Side-chain swaps in a minibinder against virginiamycin B lyase

The binder covered a surface of Streptomyces virginiamycin B lyase made of several β-strands and their adjoining loops. This surface presented a patch of isoleucine, leucine, methionine and aromatic side chains, along with charged residues and backbone groups available for hydrogen bonding. All structures and effects on binding described here were computed, not measured, and may be mistaken.

Target sequence: MHRLAADSQPIYLARGPRCAMFFTELTGNRIGRIDADGRMREYDIPTPDSRPVAVAAGRRGHMWFTEEAGAAYAELDPDNGRITEHRTDVPGAKLAGLAFDCFGNLWVQYNQPGLIDRVRPDLTTSRYTLPTPTPAS

Starting sequence of the 89-residue binder: SNLSKEQIRDMVRLVLRIMVNVIKYLLARGVDPRNMIRVRDSSMDVLAEYVKLAERAGVDVDAIIREVSGGDEYIESLLREFVDAVRRS

Predicted starting complex, target first:
């Protein structure tokens, strides 16, 4: 099994196609993959220092992930290694969470500002502003 | 293909190290890492798979928890909560 570089800092995991485990490398700026037999691959993210956070399996058998510093969500085709990035139009955005619903929509959570985007299969987007919680004493 | 006990140990160690990293990431942002248990984050599903695999193979998961926690008792206790949660599911 290949070793990860010391500066990779993997942080989130998801099961993907062909029983592979996928993970984001926050500081390594890669998507890592470990196959069922323990072999490791890495996929470089085109935007430097993008700080990938959340990862999930989704449409087209691609692995979808957020780029906190890249201000984007992206999709990786694990078969050919192509990464397609979809940048947000929100100034200063830091994307964090993502998940798919049962209708095929991608929900993207922003750490900054407090927004959630619902991204339809055709990539058209509805945006929802989260209320700022008042700290409980 | 079949993984050896040593390969399973290496995979579980990697998964647990990643869980320590996400715990630290969330703590640095002021987020309660236990939320991953409550909403059954995809990382928890992966952890469950490898904890089950490890225990069937006789790999000592608790020893690995102590190893990857690096003497940080708070991190160790949180990681143990994660592992206990997936043992019960």
């Amino acid at each position: 099994m290949h070793r990860l570089a010391a500066d990779s800092q993997p942080i989130y995991l998801a099961r993907g196609p062909r029983c592979a485990m996928f993970f984001t490398e926050l500081t390594g700026n890669r998507i890592g993959r470990i196959d069922a037999d323990g072999r490791m691959r890495e996929y470089d993210i085109p935007t430097p220092d993008s700080r990938p956070v959340a990862v999930a399996a989704g449409r087209r058998g691609h692995m979808w992930f957020t780029e906190e510093a890249g201000a984007a969500y992206a999709e990786l085709d694990p078969d050919n290694g192509r990464i397609t990035e979809h940048r947000t139009d929100v100034p200063g955005a830091k994307l964090a969470g993502l998940a798919f619903d049962c209708f095929g929509n991608l929900w993207v959570q922003y750490n900054q500002p407090g927004l959630i985007d619902r991204v339809r299969p055709d990539l058209t987007t509805s945006r929802y502003t989260l209320p700022t919680p008042t700290p409980a004493s | 293909s079949n993984l050896s006990k040593e390969q399973i140990r290496d995979m579980v160690r990697l998964v647990l190290r990643i869980m320590v990293n996400v715990i630290k990431y969330l703590l640095a942002r002021g987020v309660d890492p236990r939320n991953m248990i409550r909403v059954r984050d995809s990382s928890m599903d992966v952890l469950a798979e490898y904890v089950k695999l490890a225990e069937r193979a006789g790999v000592d998961v608790d020893a690995i928890i102590r190893e990857v926690s690096g003497g940080d008792e708070y991190i160790e206790s949180l990681l143990r909560e994660f592992v206990d949660a997936v043992r019960r599911s």

In the starting model, binder helix 1 laid M11, L14, V15 and I18 over a nonpolar patch that included target L13, M21, F23 and I34. Farther along, binder N21 hydrogen-bonded to the backbone of target P10, and binder Y25 and R29 reached target E68. Helix 3 ran beside target L13, A14 and R15. Each candidate was made from the running best, initially this design, and compared with it.

With S42P, in binder helix 3, computed binding went up. The serine had hydrogen-bonded to the backbone of target L13, whereas the proline rested against target A14, and binder M36 gained a contact with target Y12. A small, rigid ring may have suited this spot well enough to outweigh the lost hydrogen bond. This candidate became the running best.

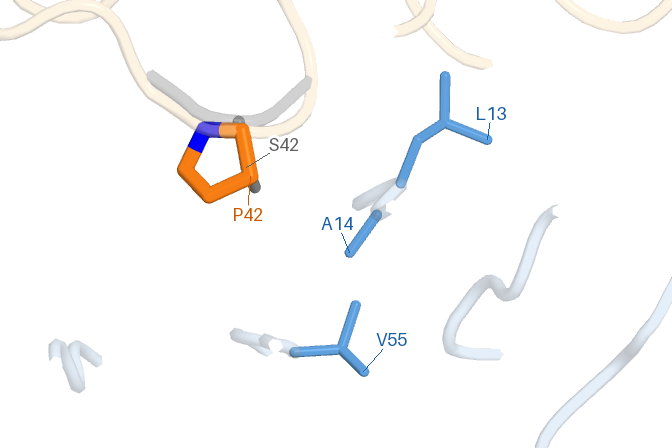
Binder swap S42P near target L13, A14 and V55, with the old side chain in gray, the new one in orange and target residues in blue. Each close-up shows one of several predicted models, with close polar atoms joined by dashes; the text counts only contacts that most of the models share.

V15F+P42W came out far behind in the prediction. Binder V15 had lain against target M21 and binder P42 against target A14, but the candidate could not be placed reliably on the target. Two large aromatic groups may have crowded the interface, although this pairing did not separate their effects. Neither was kept.

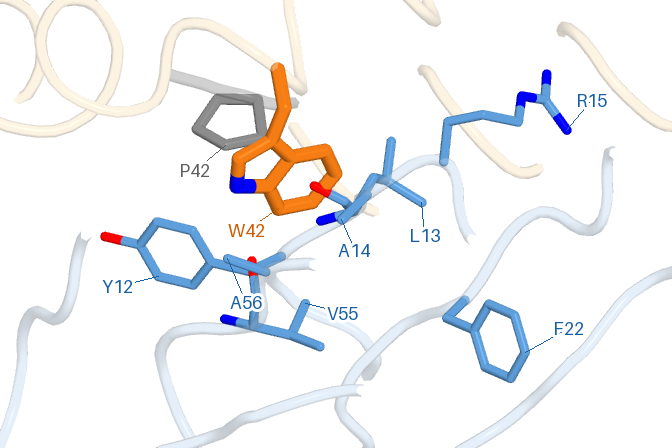
Binder swap P42W, superimposed on the earlier design's pose, near target Y12, L13, A14 and R15.

The swap I18L in helix 1 was predicted to be severely damaging. Binder I18 had nestled among target P10, I11, L13 and F23, and leucine retained these partners except target I11. Since the two side chains are equal in size and similarly nonpolar, the result suggested a need for isoleucine's particular shape, which branches closer to the backbone. The isoleucine stayed.

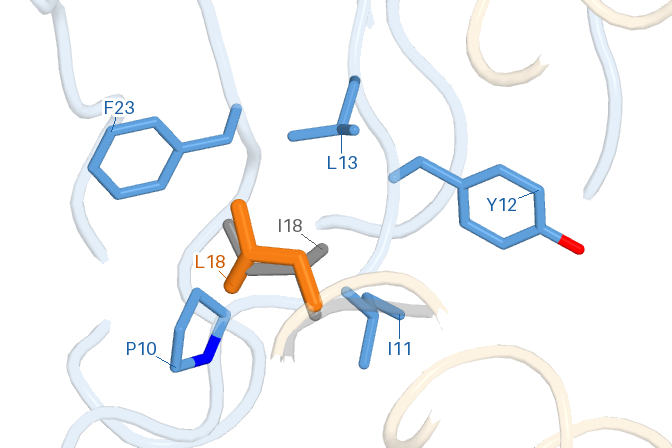
Binder swap I18L among target P10, I11, Y12, L13 and F23.

For L26Y+E49Q, computed binding went down. Binder position 26 only grazed target Y12 with either side chain, while at binder position 49 a salt bridge to target R15 became a hydrogen bond. Binder Y25 gained a hydrogen bond to target N111 but left target Y12 and L26, and binder P42 left target A14. Either swap could have caused the decline, and both were dropped.

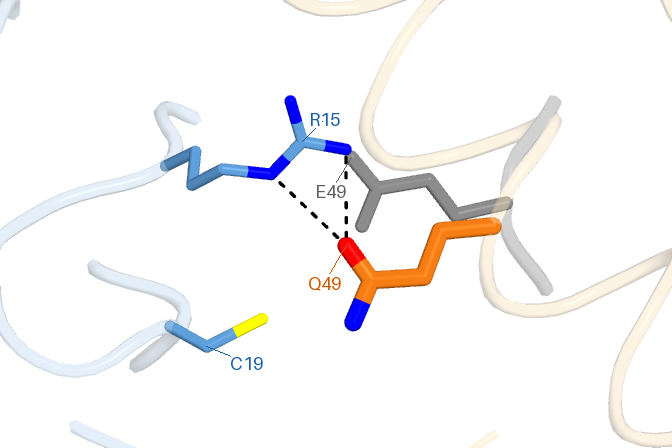
Binder swap E49Q beside target R15 and C19.

N21D+Y25F, both in helix 1, sent computed binding sharply down. No dependable bound arrangement emerged, leaving only the old contacts to interpret. Binder N21 had hydrogen-bonded to the backbone of target P10, and binder Y25 to target E68 while lying against target I11, Y12, L26 and V53. Aspartate lacks asparagine's donor group and phenylalanine lacks tyrosine's hydroxyl, so either loss might have mattered. The running best was unchanged.

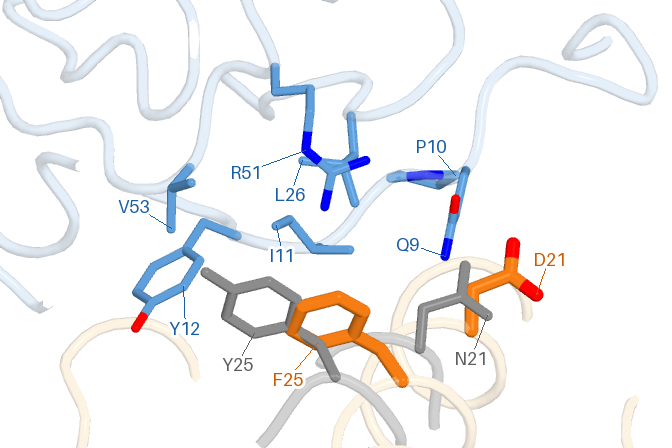
Binder swaps N21D+Y25F near target P10, I11, Y12, L26 and V53.

E49I fell far behind the running best in the prediction and was set aside. The salt bridge from binder E49 to target R15 gave way to simple packing, and binder M11 picked up a contact with target G38. A branched hydrocarbon was probably a poor neighbor for the charged arginine, although this comparison could not establish that the salt bridge itself was essential.

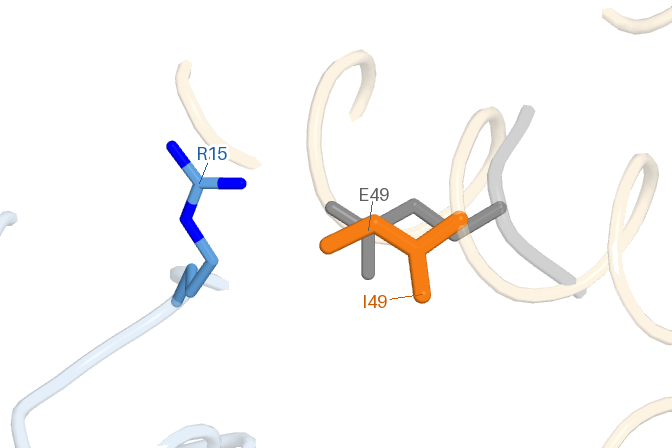
Binder swap E49I next to target R15.

When V15R was introduced into helix 1, computed binding went down steeply. The binder's valine had made a nonpolar contact with target M21, and with arginine the model found no convincing placement. A long, charged side chain is costly to remove from water and was probably ill suited to this greasy patch. Valine was retained.

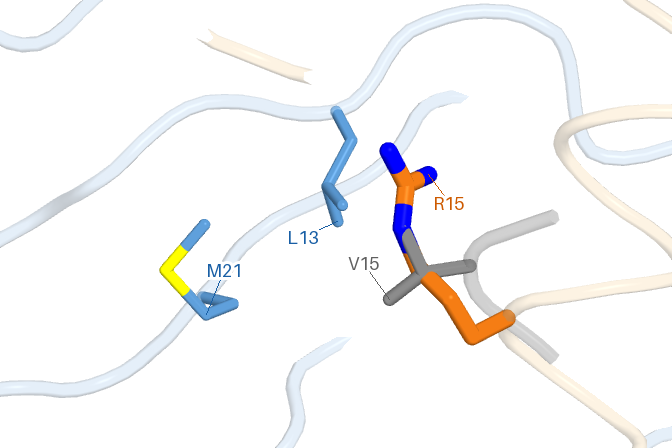
Binder swap V15R near target L13 and M21.

The pair L26V+Y50G was predicted to be very damaging. Binder position 26 still just brushed target Y12, while glycine removed the light contact of binder Y50 with target R15 and M21. Binder M36 and P42 also lost their contacts with target Y12 and A14, respectively. The swapped residues' own contacts hardly explained so large an effect; glycine might have loosened helix 3, but it was not tested alone. The pair was discarded.

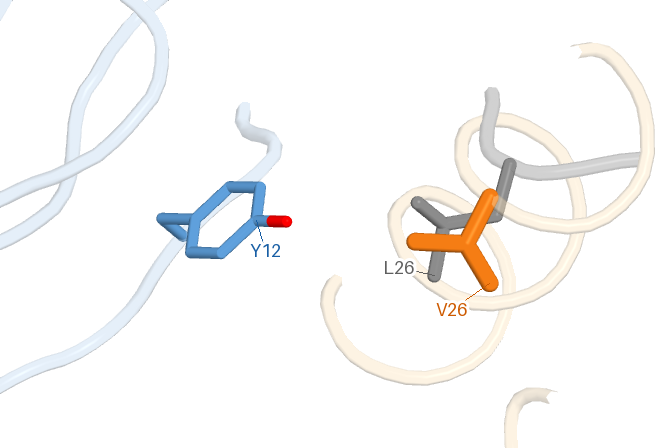
Binder swap L26V beside target Y12.

M11P+E49Y came out about level in the prediction. Binder M11 touched target I34 only lightly in the running best, as did the proline. Binder Y49 made no lasting target contact, so the salt bridge to target R15 disappeared, as did that between binder R29 and target E68, while binder L14 gained target F23. The contacts did not explain why these losses cost so little, but binder E49 was evidently replaceable in some settings. The running best still carried S42P alone.

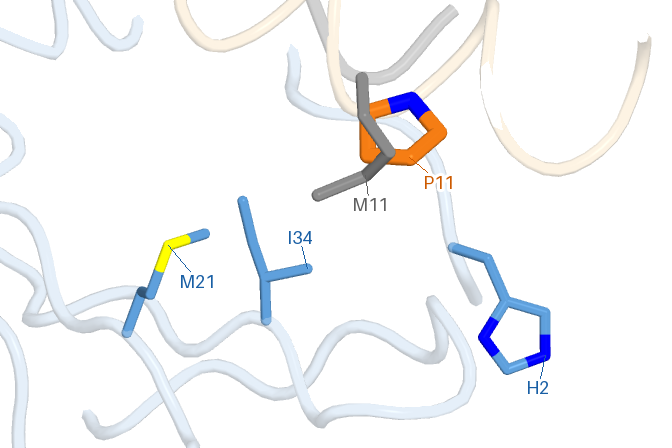
Binder swap M11P near target H2, M21 and I34.

With N21V+P42L, computed binding went far down, and the complex could not be modelled reliably. Valine could not supply the hydrogen bond from binder N21 to the backbone of target P10, and leucine may have been too bulky where binder P42 had met target A14. Either change could have been responsible, and neither was carried forward.

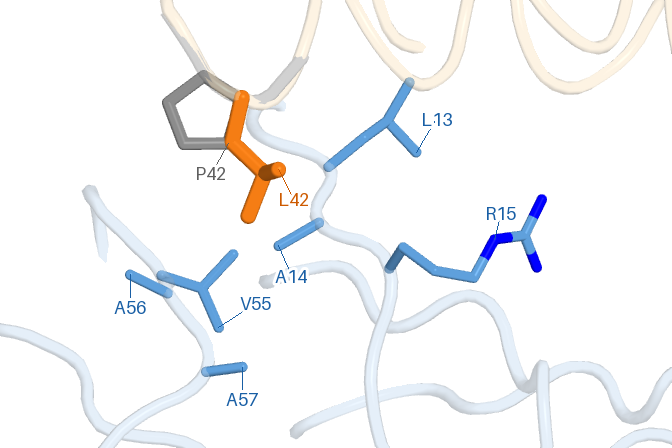
Binder swap P42L, overlaid on the earlier design's pose, near target L13, A14, R15 and V55.

M11I+V22G, both in helix 1, came out ahead in the prediction. The new isoleucine sat against target M1 and I34, while glycine gave up the valine's packing on target I11 and Y12. Binder L14, V15 and I18 gained contacts with target F23, L13 and Y12, respectively, although binder Y25 and M36 lost some packing. The helix may have settled more closely onto the nonpolar patch, but neither swap could be credited alone. Both joined S42P in the running best.

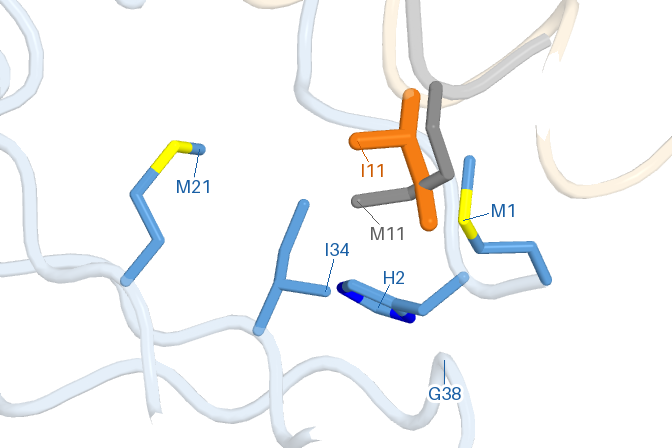
Binder swap M11I among target M1, H2, M21, I34 and G38.

V15F on its own was predicted to be damaging and was not kept. The phenylalanine preserved the contacts of binder V15 with target L13 and M21 and also reached target I34, but binder D41 and S43 both lost hold of target Y12. The larger ring may have shifted the binder enough to disturb another part of the interface.

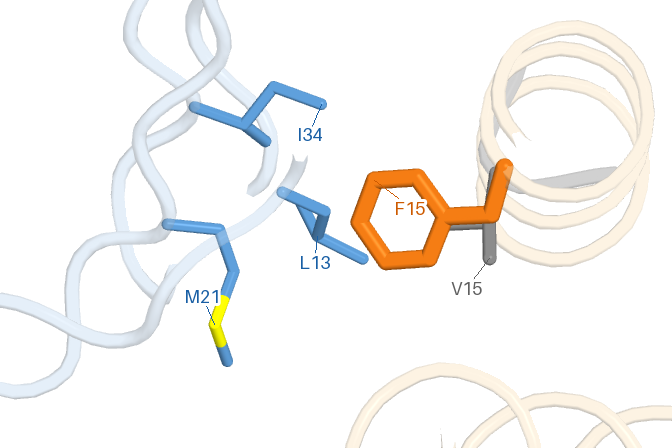
Binder swap V15F beside target L13, M21 and I34.

The candidate R29N+D41W came out behind in the prediction. In helix 1, binder N29 hydrogen-bonded to target N111, which the arginine had leaned against. In a loop, binder W41 still touched target Y12 but lacked the aspartate's hydrogen bond to it. Binder L14 also left target I34, and binder Y50 lost a hydrogen bond to target R15. These losses may together have outweighed the new bond, and the pair was dropped.

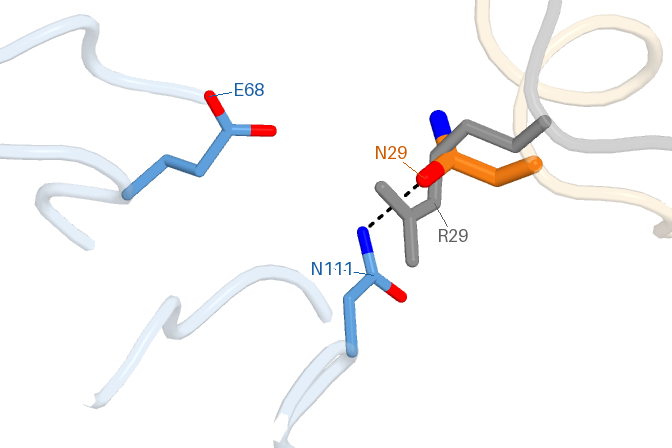
Binder swap R29N near target E68 and N111.

N21Y was predicted to be tolerated, with little change in binding. The hydrogen bond from binder N21 to the backbone of target P10 was exchanged for a ring lying across target Q9, P10 and I11. Broader packing may have made up for the bond, which therefore did not appear indispensable. The running best kept its asparagine.

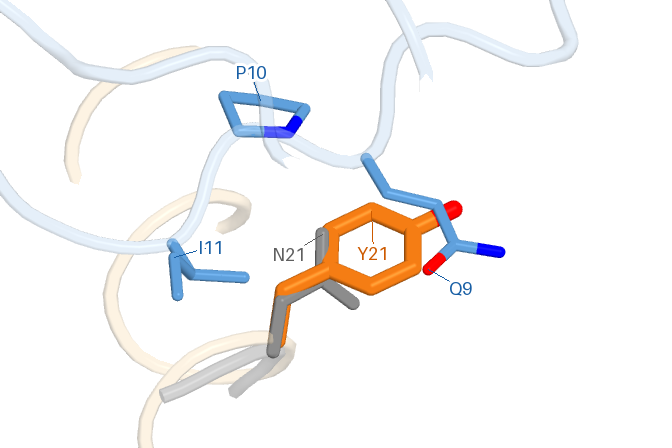
Binder swap N21Y alongside target Q9, P10 and I11.

After I11L+R17M, both in helix 1, computed binding stayed about the same. Binder L11 met target M1 and I34 as the isoleucine had, and binder M17 merely skimmed target L4 and P10, much as the arginine had skimmed the latter. Binder position 11 thus seemed less sensitive to branching than position 18. Neither swap was adopted.

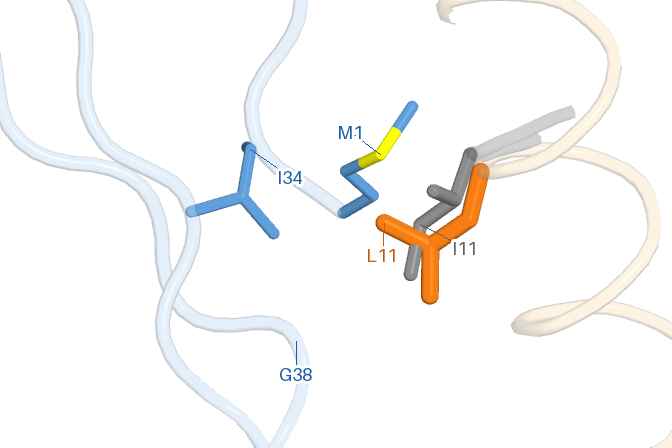
Binder swap I11L near target M1, I34 and G38.

Computed binding went down with R29Y+D41A, which was set aside. Binder Y29 added hydrogen bonds to target E68 and N111, but binder A41 no longer engaged target Y12. Binder S43 also left target Y12, and binder Y50 left target R15. Losses around the loop and helix 3 apparently exceeded the gains on helix 1, though the two swaps were not separated.

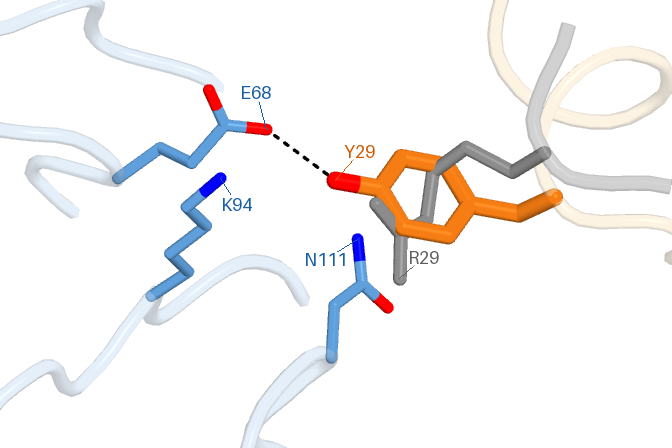
Binder swap R29Y near target E68, K94 and N111.

V15E+V46M landed far behind in the prediction and was discarded. Binder E15 kept contact with target L13 but lost target M21, whereas binder M46 in helix 3 retained the valine's partners, target L13, A14, R15 and M21. Given the result with arginine, a charge on the nonpolar patch was the likelier cause, although the methionine could have contributed.

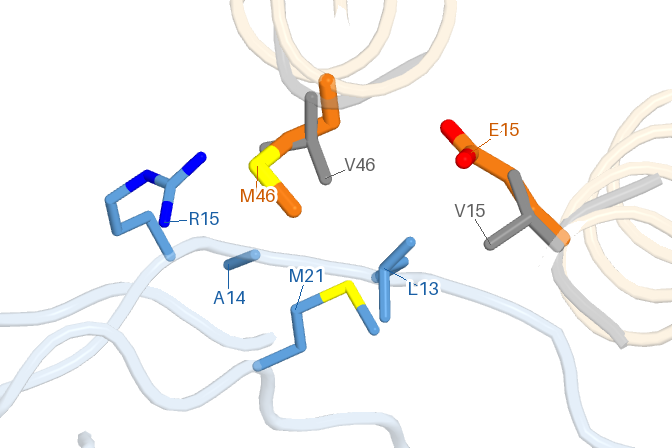
Binder swaps V15E+V46M around target L13, A14, R15 and M21.

D41S+S43Q left computed binding roughly unchanged. Binder S41 gave up the aspartate's hold on target Y12, while binder Q43 stayed against target Y12 and L13 and added a hydrogen bond to the latter's backbone. The gain may have offset the loss. The running best was not replaced.

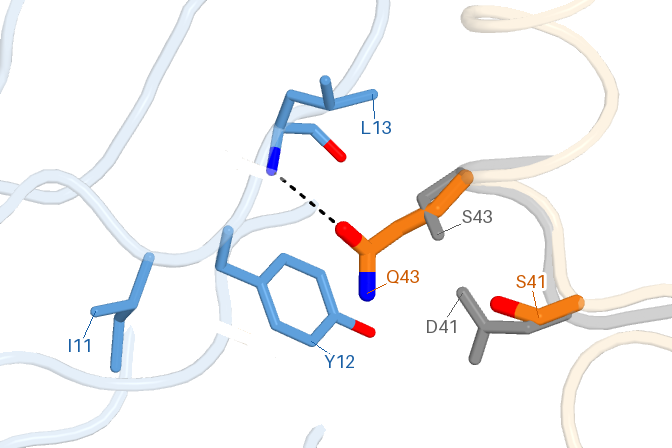
Binder swaps D41S+S43Q next to target I11, Y12 and L13.

The best design overall carried M11I+V22G+S42P. It came out far ahead of the start in the prediction, and its interface was modelled with confidence.

Final binder sequence: SNLSKEQIRDIVRLVLRIMVNGIKYLLARGVDPRNMIRVRDPSMDVLAEYVKLAERAGVDVDAIIREVSGGDEYIESLLREFVDAVRRS

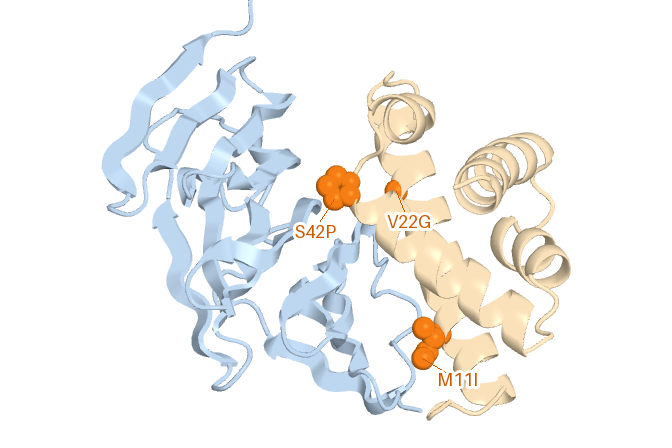
The whole final complex, with the target in pale blue, the binder in pale orange and side chains that differ from the start as orange spheres.

The predictions favored a binder whose helix 1 covered target L13, M21, F23 and I34 with well-fitted nonpolar side chains at positions 11, 14, 15 and 18. Binder position 18 strongly preferred isoleucine to leucine, position 15 did best with a small valine, and position 11 was more permissive. Binder position 21 accepted a hydrogen-bonding asparagine or a broadly packing tyrosine, glycine served at 22 alongside isoleucine at 11, and tyrosine at 25 combined packing with hydrogen bonds to target E68 and N111.

Along target Y12 to R15, the favored binder had a hydrogen-bonding aspartate at 41, a compact proline at 42, serine at 43 and valine at 46, with glutamate at 49 and tyrosine at 50 engaging the target's arginine. The predictions argued against charge or bulk at binder position 15, leucine at 18 and isoleucine at 49. On the weaker evidence of paired swaps, they also disfavored large side chains at 42, aspartate or valine at 21, loss of the hydroxyl at 25 and glycine at 50.